Biochemist: Which surface does this minibinder cover on its target, a peroxiredoxin from Propionibacteriaceae?

The target sequence is: MSVPGIGDRVGVVEATNQFGQGVRLGEGGWSLLFFYPFAFTGICTGELGRLRADRQAYADAGCRIAAISCDTMFSLRVFDDREGFGFDLVADHWPHGAIAERFGVFDAERGCAIRGSFLLDPDGVLRWSVVNPIGEGRDLDAHLAVVRELTSAGGDAPAAG

The starting binder is: YRLRVIIPRADGKNLAFDLYRELEGELYVVAFIEDDRGNIEEVSSDTVKKHAPKALEEFKKMY

Structure prediction before any mutation:
């Protein structure tokens, strides 16, 4: 399986969140797709906790967060109830790992996603990505810095002040 | 770490338990019923209590 390249048009990703609601990623705004192995685990909870702490900064940049795992919406709802993330937790459980596989981050032996992050612009074009192995947490300061840089490039005109 | 324990039901659906635990962390147990097309539904607390011991035993064998 391959990781999409920068500049590839991934298009719209249709998904279901922890509430059973349909969501569409890669249109209408910037989308950070944040794949992680399993709900409730330490590295995953730590990473998502950083996204939660930075939630307003992502919103200010016009970037929605979608955290994606192969857990069912019921597991994700319990996880969200405990942690209060305030963003979509996407249930990639049926077909199992189908979204993760589309982005080349599905680990078939473990039945879960590895730690892949993908930033899609409003037209569904991949602008930035990082892929870490399951045991290696991502740099969330770098995530926010990149999102701020890329989302502000079109809106950072000097005349607008 | 996640383990799924499946208990087949007479109606052709599966009662599933997802058990989550890091090495020395808390154990989380989430149960649901799933059909062959991925539709899932909630499970009563009585059903969970009835089958949870079996699910935990399977977890111990795998972990």
């Amino acid at each position: 399986m391959s990781v999409p390249g920068i500049g590839d048009r991934v298009g719209v990703v249709e998904a279901t969140n922890q509430f059973g609601q349909g969501v569409r990623l890669g249109e209408g705004g910037w989308s950070l797709l944040f794949f992680y192995p399993f709900a409730f685990t330490g590295i995953c909870t730590g990473e998502l906790g950083r996204l939660r702490a930075d939630r307003q900064a992502y919103a200010d940049a016009g970037c929605r967060i979608a955290a994606i795992s192969c857990d069912t919406m019921f597991s994700l709802r319990v996880f969200d109830d405990r942690e209060g993330f305030g963003f979509d937790l996407v249930a990639d459980h049926w077909p199992h790992g189908a979204i993760a596989e589309r982005f080349g981050v599905f680990d078939a032996e473990r039945g879960c996603a590895i730690r892949g992050s993908f930033l899609l612009d409003p037209d569904g074009v991949l602008r930035w990505s990082v892929v870490n192995p399951i045991g290696e947490g991502r740099d969330l300061d770098a995530h926010l810095a990149v999102v701020r840089e890329l989302t502000s490039a079109g809106g950072d005109a000097p005349a607008a002040g | 770490y996640r383990l799924r324990v499946i208990i087949p039901r007479a109606d052709g659906k599966n009662l599933a338990f997802d058990l989550y635990r890091e090495l020395e962390g808390e154990l989380y147990v989430v149960a649901f019923i799933e059909d062959d097309r991925g539709n899932i539904e909630e499970v009563s607390s009585d059903t969970v209590k009835k089958h949870a011991p079996k699910a935990l035993e399977e977890f111990k064998k795998m972990y």

Structural biologist: The binder lays its beta strands across a patch of loops and helices. There the target presents aromatic Phe38, Phe40, Phe74 and Trp94 among polar residues such as Asp71, Ser75 and Arg82. All structures and binding outcomes here are predictions, with no measurements behind them. Each candidate is built on and compared with the baseline, the best design so far.

Biochemist: What does Y28F+I40D do?

Structural biologist: Predicted affinity falls sharply, and the binder cannot be placed reliably. Binder Tyr28 lies against target Phe40 and hydrogen-bonds to Arg82, while binder Ile40 rests on target Thr72 and Phe74. Either removing the hydroxyl or putting a charge beside Phe74 could be responsible.

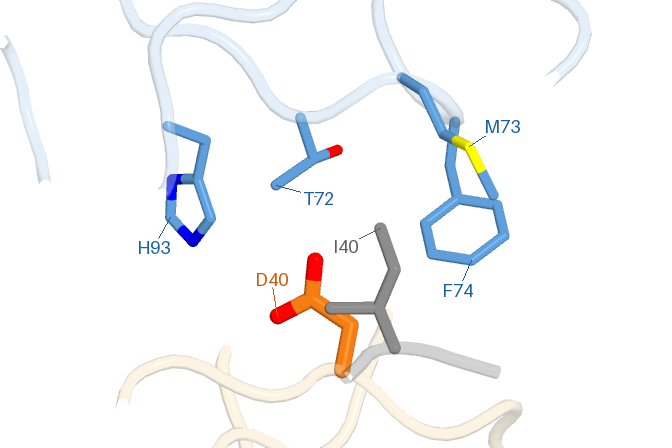
I40D is shown with target Thr72, Met73, Phe74 and His93, with the old side chain gray, the new one orange and target residues blue. Here and below, any dashes link polar atoms that lie close in one sampled model; the text goes by what most predictions agree on, which may be fewer bonds.

Biochemist: And E22D+L23D+Y28A?

Structural biologist: Predicted affinity rises greatly, making this the baseline. Binder Glu22 met target Thr41 and the Gly42 backbone, whereas Asp22 only grazes target Phe40. Binder Asp23 brushes target Gly42, where leucine had no lasting contact. Ala28 keeps target Phe40 but releases Arg82, which now hydrogen-bonds to the backbone of binder Leu27. Removing the ring may let the strand settle better, though no change is isolated.

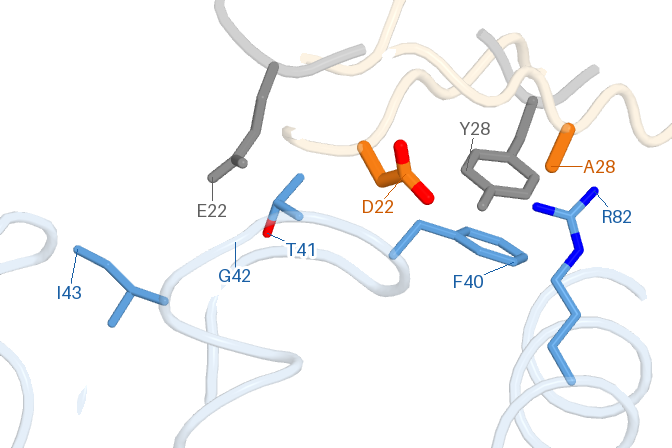
Y28A+E22D is shown with target Phe40, Thr41, Gly42 and Arg82.

Biochemist: How does R2Y+R37D fare?

Structural biologist: It is predicted to diminish binding severely, leaving no dependable arrangement. In the baseline, binder Arg2 lies on target Phe38 and binder Arg37 skims target Trp94. Both changes make the binder more negative, but their effects cannot be separated.

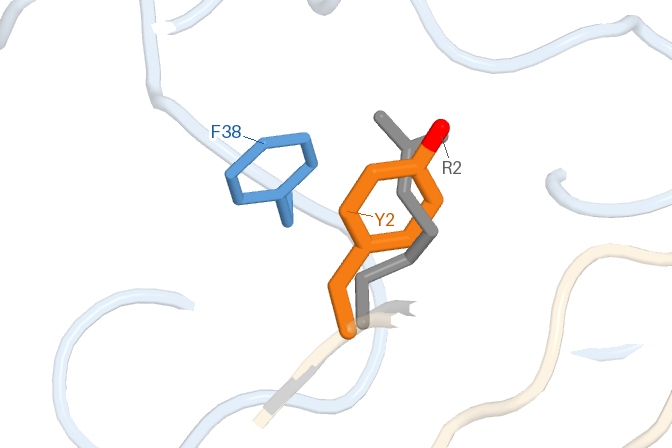
R2Y is overlaid on the baseline pose beside target Phe38.

Biochemist: What about Y1P+A16F+R37D?

Structural biologist: Predicted affinity falls steeply, again without a trustworthy complex. Binder Tyr1 only brushes target Thr41, and binder Ala16 has no regular partner. R37D is shared with the previous candidate, which makes it a suspect, although a bulky Phe16 might also disturb the binder's fold.

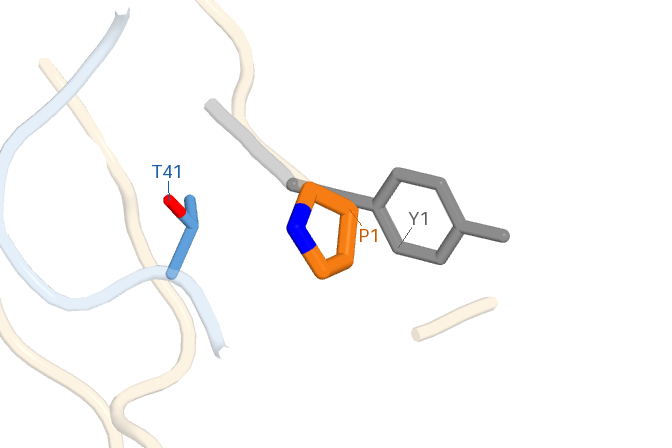
Y1P is overlaid on the baseline pose beside target Thr41.

Biochemist: And Y1P+M62K?

Structural biologist: This pair is predicted to boost binding, and both changes carry forward. Binder Pro1 grazes target Thr41 as tyrosine did, and position 62, in the binder's helix, has no persistent target contact either way. The contacts don't explain the gain. It does suggest that proline was not the previous candidate's main problem.

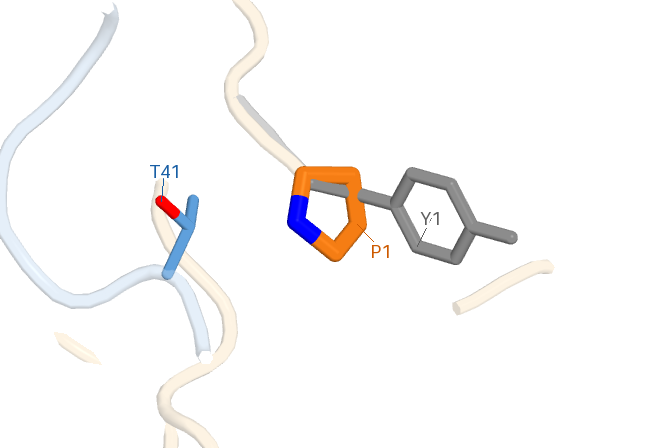
Y1P is shown next to target Thr41.

Biochemist: What happens with Y20L+D22W?

Structural biologist: Predicted affinity falls a long way. Tyr20, on the binder's second strand, nestles against target Ala39 and Phe40 and hydrogen-bonds to Asp71 and Ser75. Leucine touches target Phe40, Ser75 and Val78 but cannot make those bonds. Binder Asp22, which in this baseline forms a salt bridge with target Arg82, gives way to a tryptophan that contacts target Phe40, Val78 and Arg82 and bonds to Glu83. New polar contacts from binder Arg2 and Asp18 apparently do not compensate, and the third strand loses some of its hold.

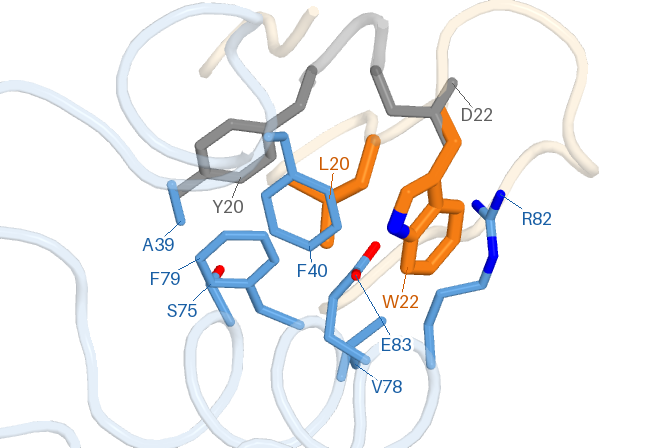
Y20L+D22W is shown with target Ala39, Phe40, Ser75, Val78, Arg82 and Glu83.

Biochemist: How about Y20I+R37N+I40E?

Structural biologist: It is predicted to diminish binding greatly. Binder Ile20 retains only target Phe40, and binder Asn37 stays marginal at target Trp94. Binder Glu40 keeps target Phe74 and bonds to His93, but leaves Thr72 and Met73. Losing the tyrosine's hydrogen bonds and the nonpolar surface of Ile40 plausibly outweighs the polar contacts gained elsewhere.

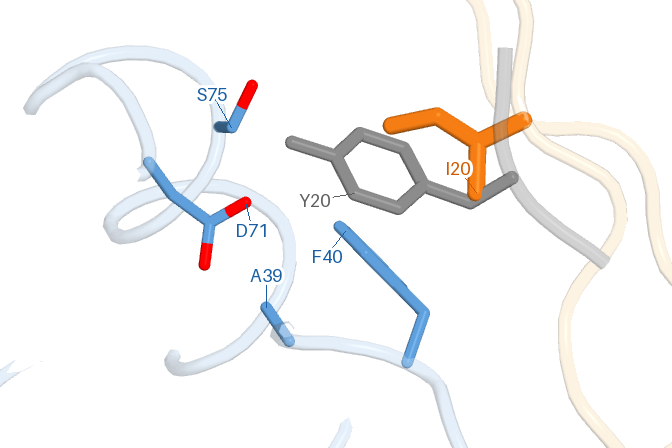
Y20I is shown with target Ala39, Phe40, Asp71 and Ser75.

Biochemist: What does E26D+A28I+E34R do?

Structural biologist: Predicted affinity rises, and this becomes the baseline. All three sit on the binder's third strand. Asp26 gives up a faint contact with target Arg82, Ile28 offers target Phe40 more nonpolar surface than alanine, and Arg34 leans on target Trp94 where glutamate bonded to His93. Binder Asp23 gains a backbone-to-backbone hydrogen bond with target Phe40, and binder Tyr20 and Ile40 reach target Phe38 and His93, respectively. The links from binder Leu27 to target Arg82 and binder Glu42 to target Arg77 disappear. Broader packing may explain the gain, but the credit is shared.

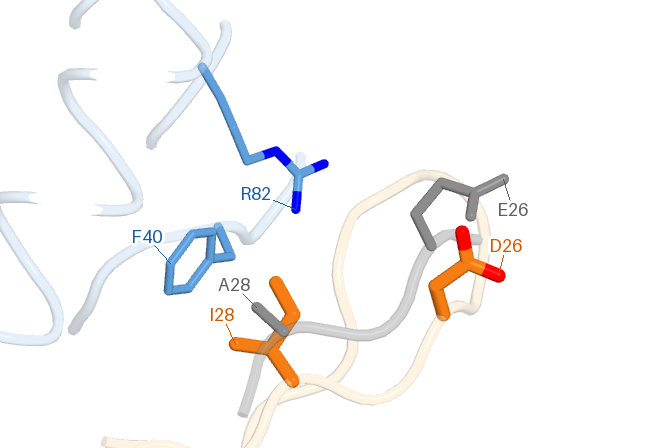
A28I+E26D is shown with target Phe40 and Arg82.

Biochemist: And R4K+D22E?

Structural biologist: Predicted affinity falls sharply, although both charges are preserved. Binder Arg4 lightly touches target Cys70, Thr72 and His96, while lysine reaches only His96. Binder Glu22 moves to target Phe40 and Thr41, leaving the Arg82 salt bridge to binder Asp26. The binder also loses Asp23's backbone bond and some of Tyr20's packing, so the longer acid may shift this region.

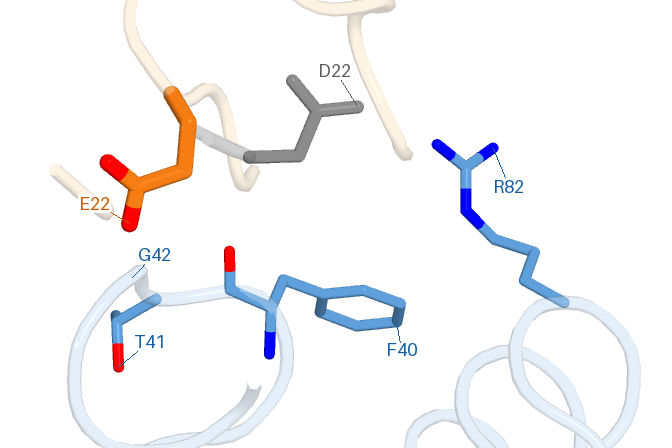
D22E is shown with target Phe40, Thr41, Gly42 and Arg82.

Biochemist: What comes of R2D+I28F?

Structural biologist: The pair is predicted to diminish binding substantially. Binder Asp2 still meets target Phe38, and binder Phe28 spans target Phe40 and Arg82. Binder Asp23, however, trades its backbone bond with target Phe40 for a bond to the Gly42 backbone. The ring may crowd this spot, or the charge reversal may be costly.

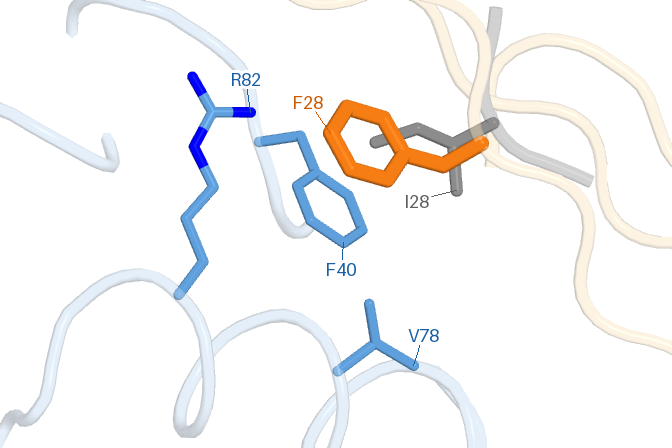
I28F is shown with target Phe40, Val78 and Arg82.

Biochemist: How does R2K+D11N+Y20A fare?

Structural biologist: Predicted affinity falls heavily, with no reliable placement. Binder Asp11 has no stable target contact, and lysine keeps the charge at position 2. I suspect Y20A most, since alanine lacks both the ring that covers target Phe38 through Phe40 and the hydroxyl suited to Asp71 and Ser75.

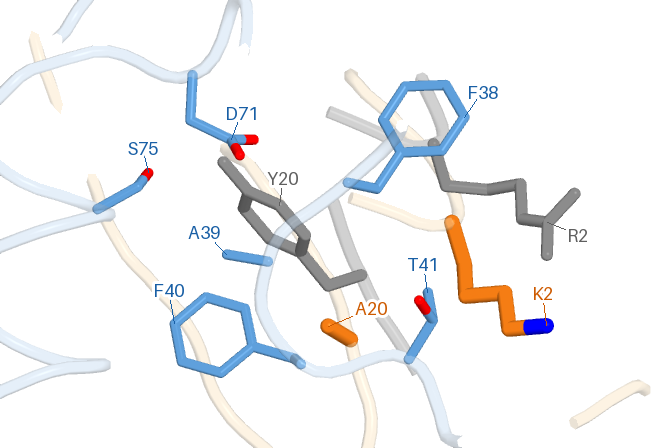
Y20A+R2K is shown with target Phe38, Ala39, Phe40, Asp71 and Ser75.

Biochemist: What about D23F+E42D?

Structural biologist: It is predicted to diminish binding drastically, and the complex becomes uncertain. Binder Asp23 bonds to target Phe40 through its backbone, so phenylalanine might act by altering the loop's shape. Shortening binder Glu42 could also withdraw it from target Phe74.

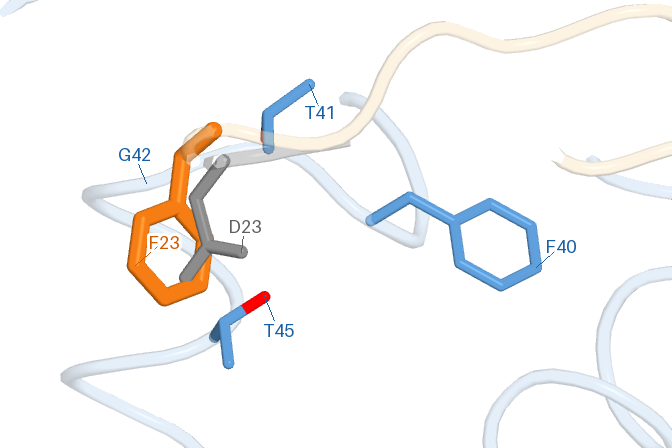
D23F is shown with target Phe40, Thr41, Gly42 and Thr45.

Biochemist: And R21V+G38V+E41W?

Structural biologist: Predicted affinity falls far, and no convincing pose emerges. The original binder residues make only glancing contacts: Arg21 with target Phe40, Gly38 with His93 and Trp94, and Glu41 with Phe74. These explain little, though glycine can adopt backbone angles that valine tolerates poorly.

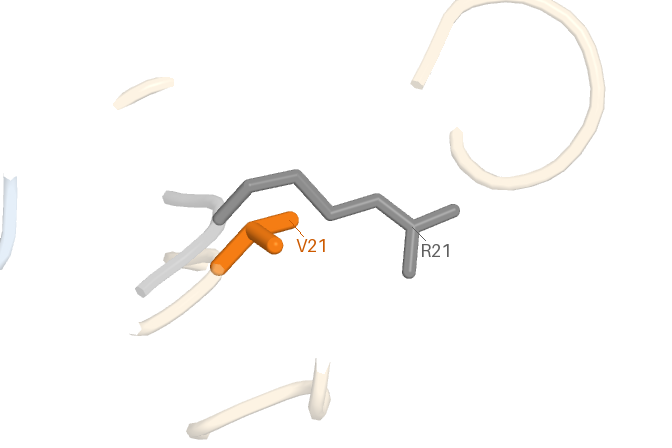
R21V is shown with no target residue near enough to draw.

Biochemist: What does F32A+E42K do?

Structural biologist: It is predicted to diminish binding strongly. Both new side chains still touch target Phe74, but binder Ala32 no longer reaches target Thr72. Binder Tyr20 also loses target Phe38, and binder Ile40 loses target His93. Removing the ring probably leaves a gap, although the charge reversal may contribute.

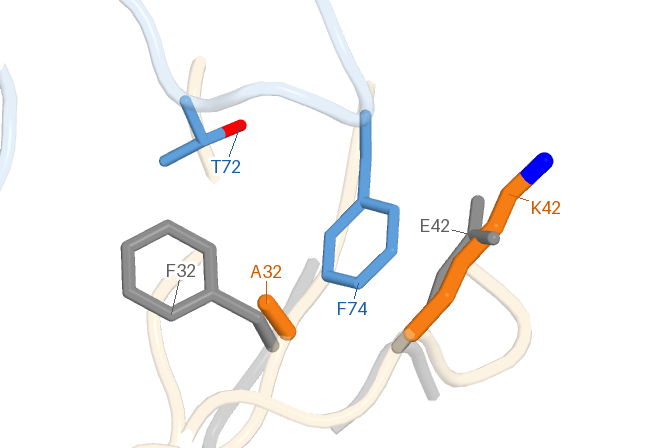
F32A+E42K is shown with target Thr72 and Phe74.

Biochemist: How about R4F+Y20F+E42S?

Structural biologist: Predicted affinity falls steeply, and the binder's position is unresolved. Binder Phe20 lacks the hydroxyl for target Asp71 and Ser75, which fits the idea that a ring alone is insufficient. But the binder also swaps a charge for a ring at position 4 and shortens a side chain resting on target Phe74, so the cause remains open.

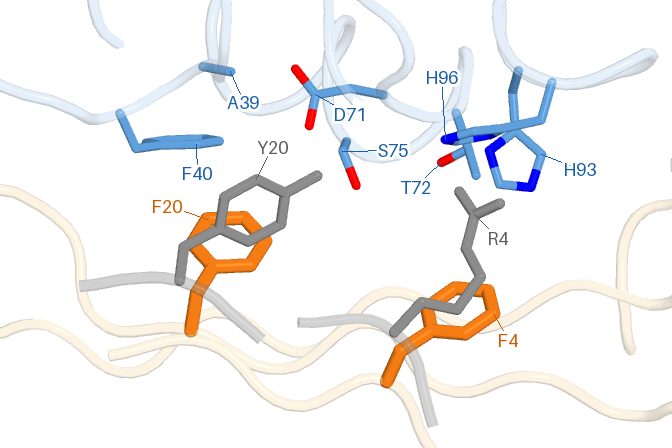
Y20F+R4F is shown with target Phe40, Asp71, Thr72, Ser75 and His96.

Biochemist: And R2P+R21P?

Structural biologist: This is predicted to diminish binding severely, with no credible complex. Binder Arg2 lies against target Phe38, and binder Arg21 skims target Phe40. Both are in strands, where proline's restricted backbone and missing amide hydrogen could disrupt the sheet.

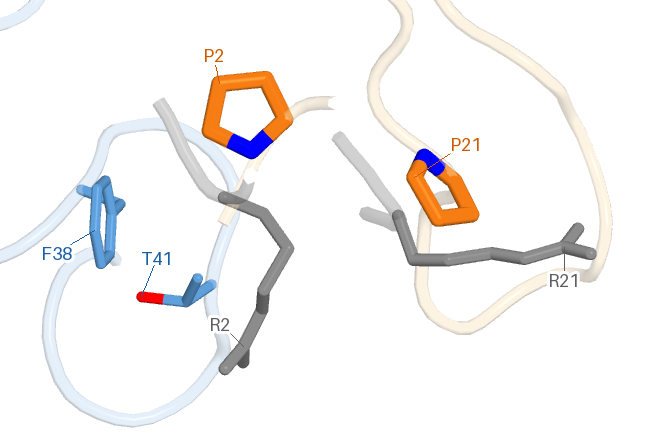
R2P+R21P is shown with target Phe38 and Thr41.

Biochemist: Which design comes out best overall?

Structural biologist: The one carrying Y1P+E22D+L23D+E26D+Y28I+E34R+M62K, whose predicted affinity is far above the starting binder's.

Its sequence is: PRLRVIIPRADGKNLAFDLYRDDEGDLIVVAFIRDDRGNIEEVSSDTVKKHAPKALEEFKKKY

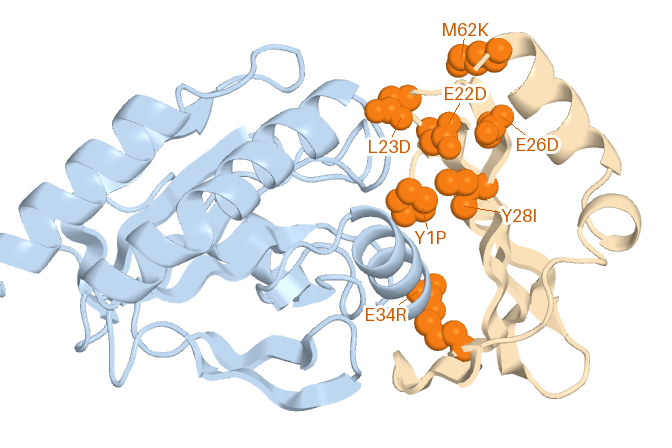
The whole final complex is shown with the target pale blue, the binder pale orange and side chains that differ from the start as orange spheres.

Biochemist: So what does this target want from a binder?

Structural biologist: The predictions favor tyrosine at binder position 20, with its ring against target Phe38 through Phe40 and hydrogen bonds to Asp71 and Ser75. They favor nonpolar binder Val30, Phe32 and Ile40 around target Phe74, flanked by binder Glu42, and an aliphatic residue such as Ile28 against target Phe40. Short, acidic binder Asp22 pairs with target Arg82, while binder Asp23 offers its backbone to target Phe40. Binder arginines meet the remaining rings, Arg2 at target Phe38 and Arg34 at Trp94, where binder Arg37 adds a backbone hydrogen bond.

The predictions disfavor candidates that replace binder Tyr20, shrink Phe32, put an acid at 37 or 40, enlarge residue 22, place an aromatic ring at 28 or put proline into strands. Since those changes all come in combinations, each individual warning is an inference.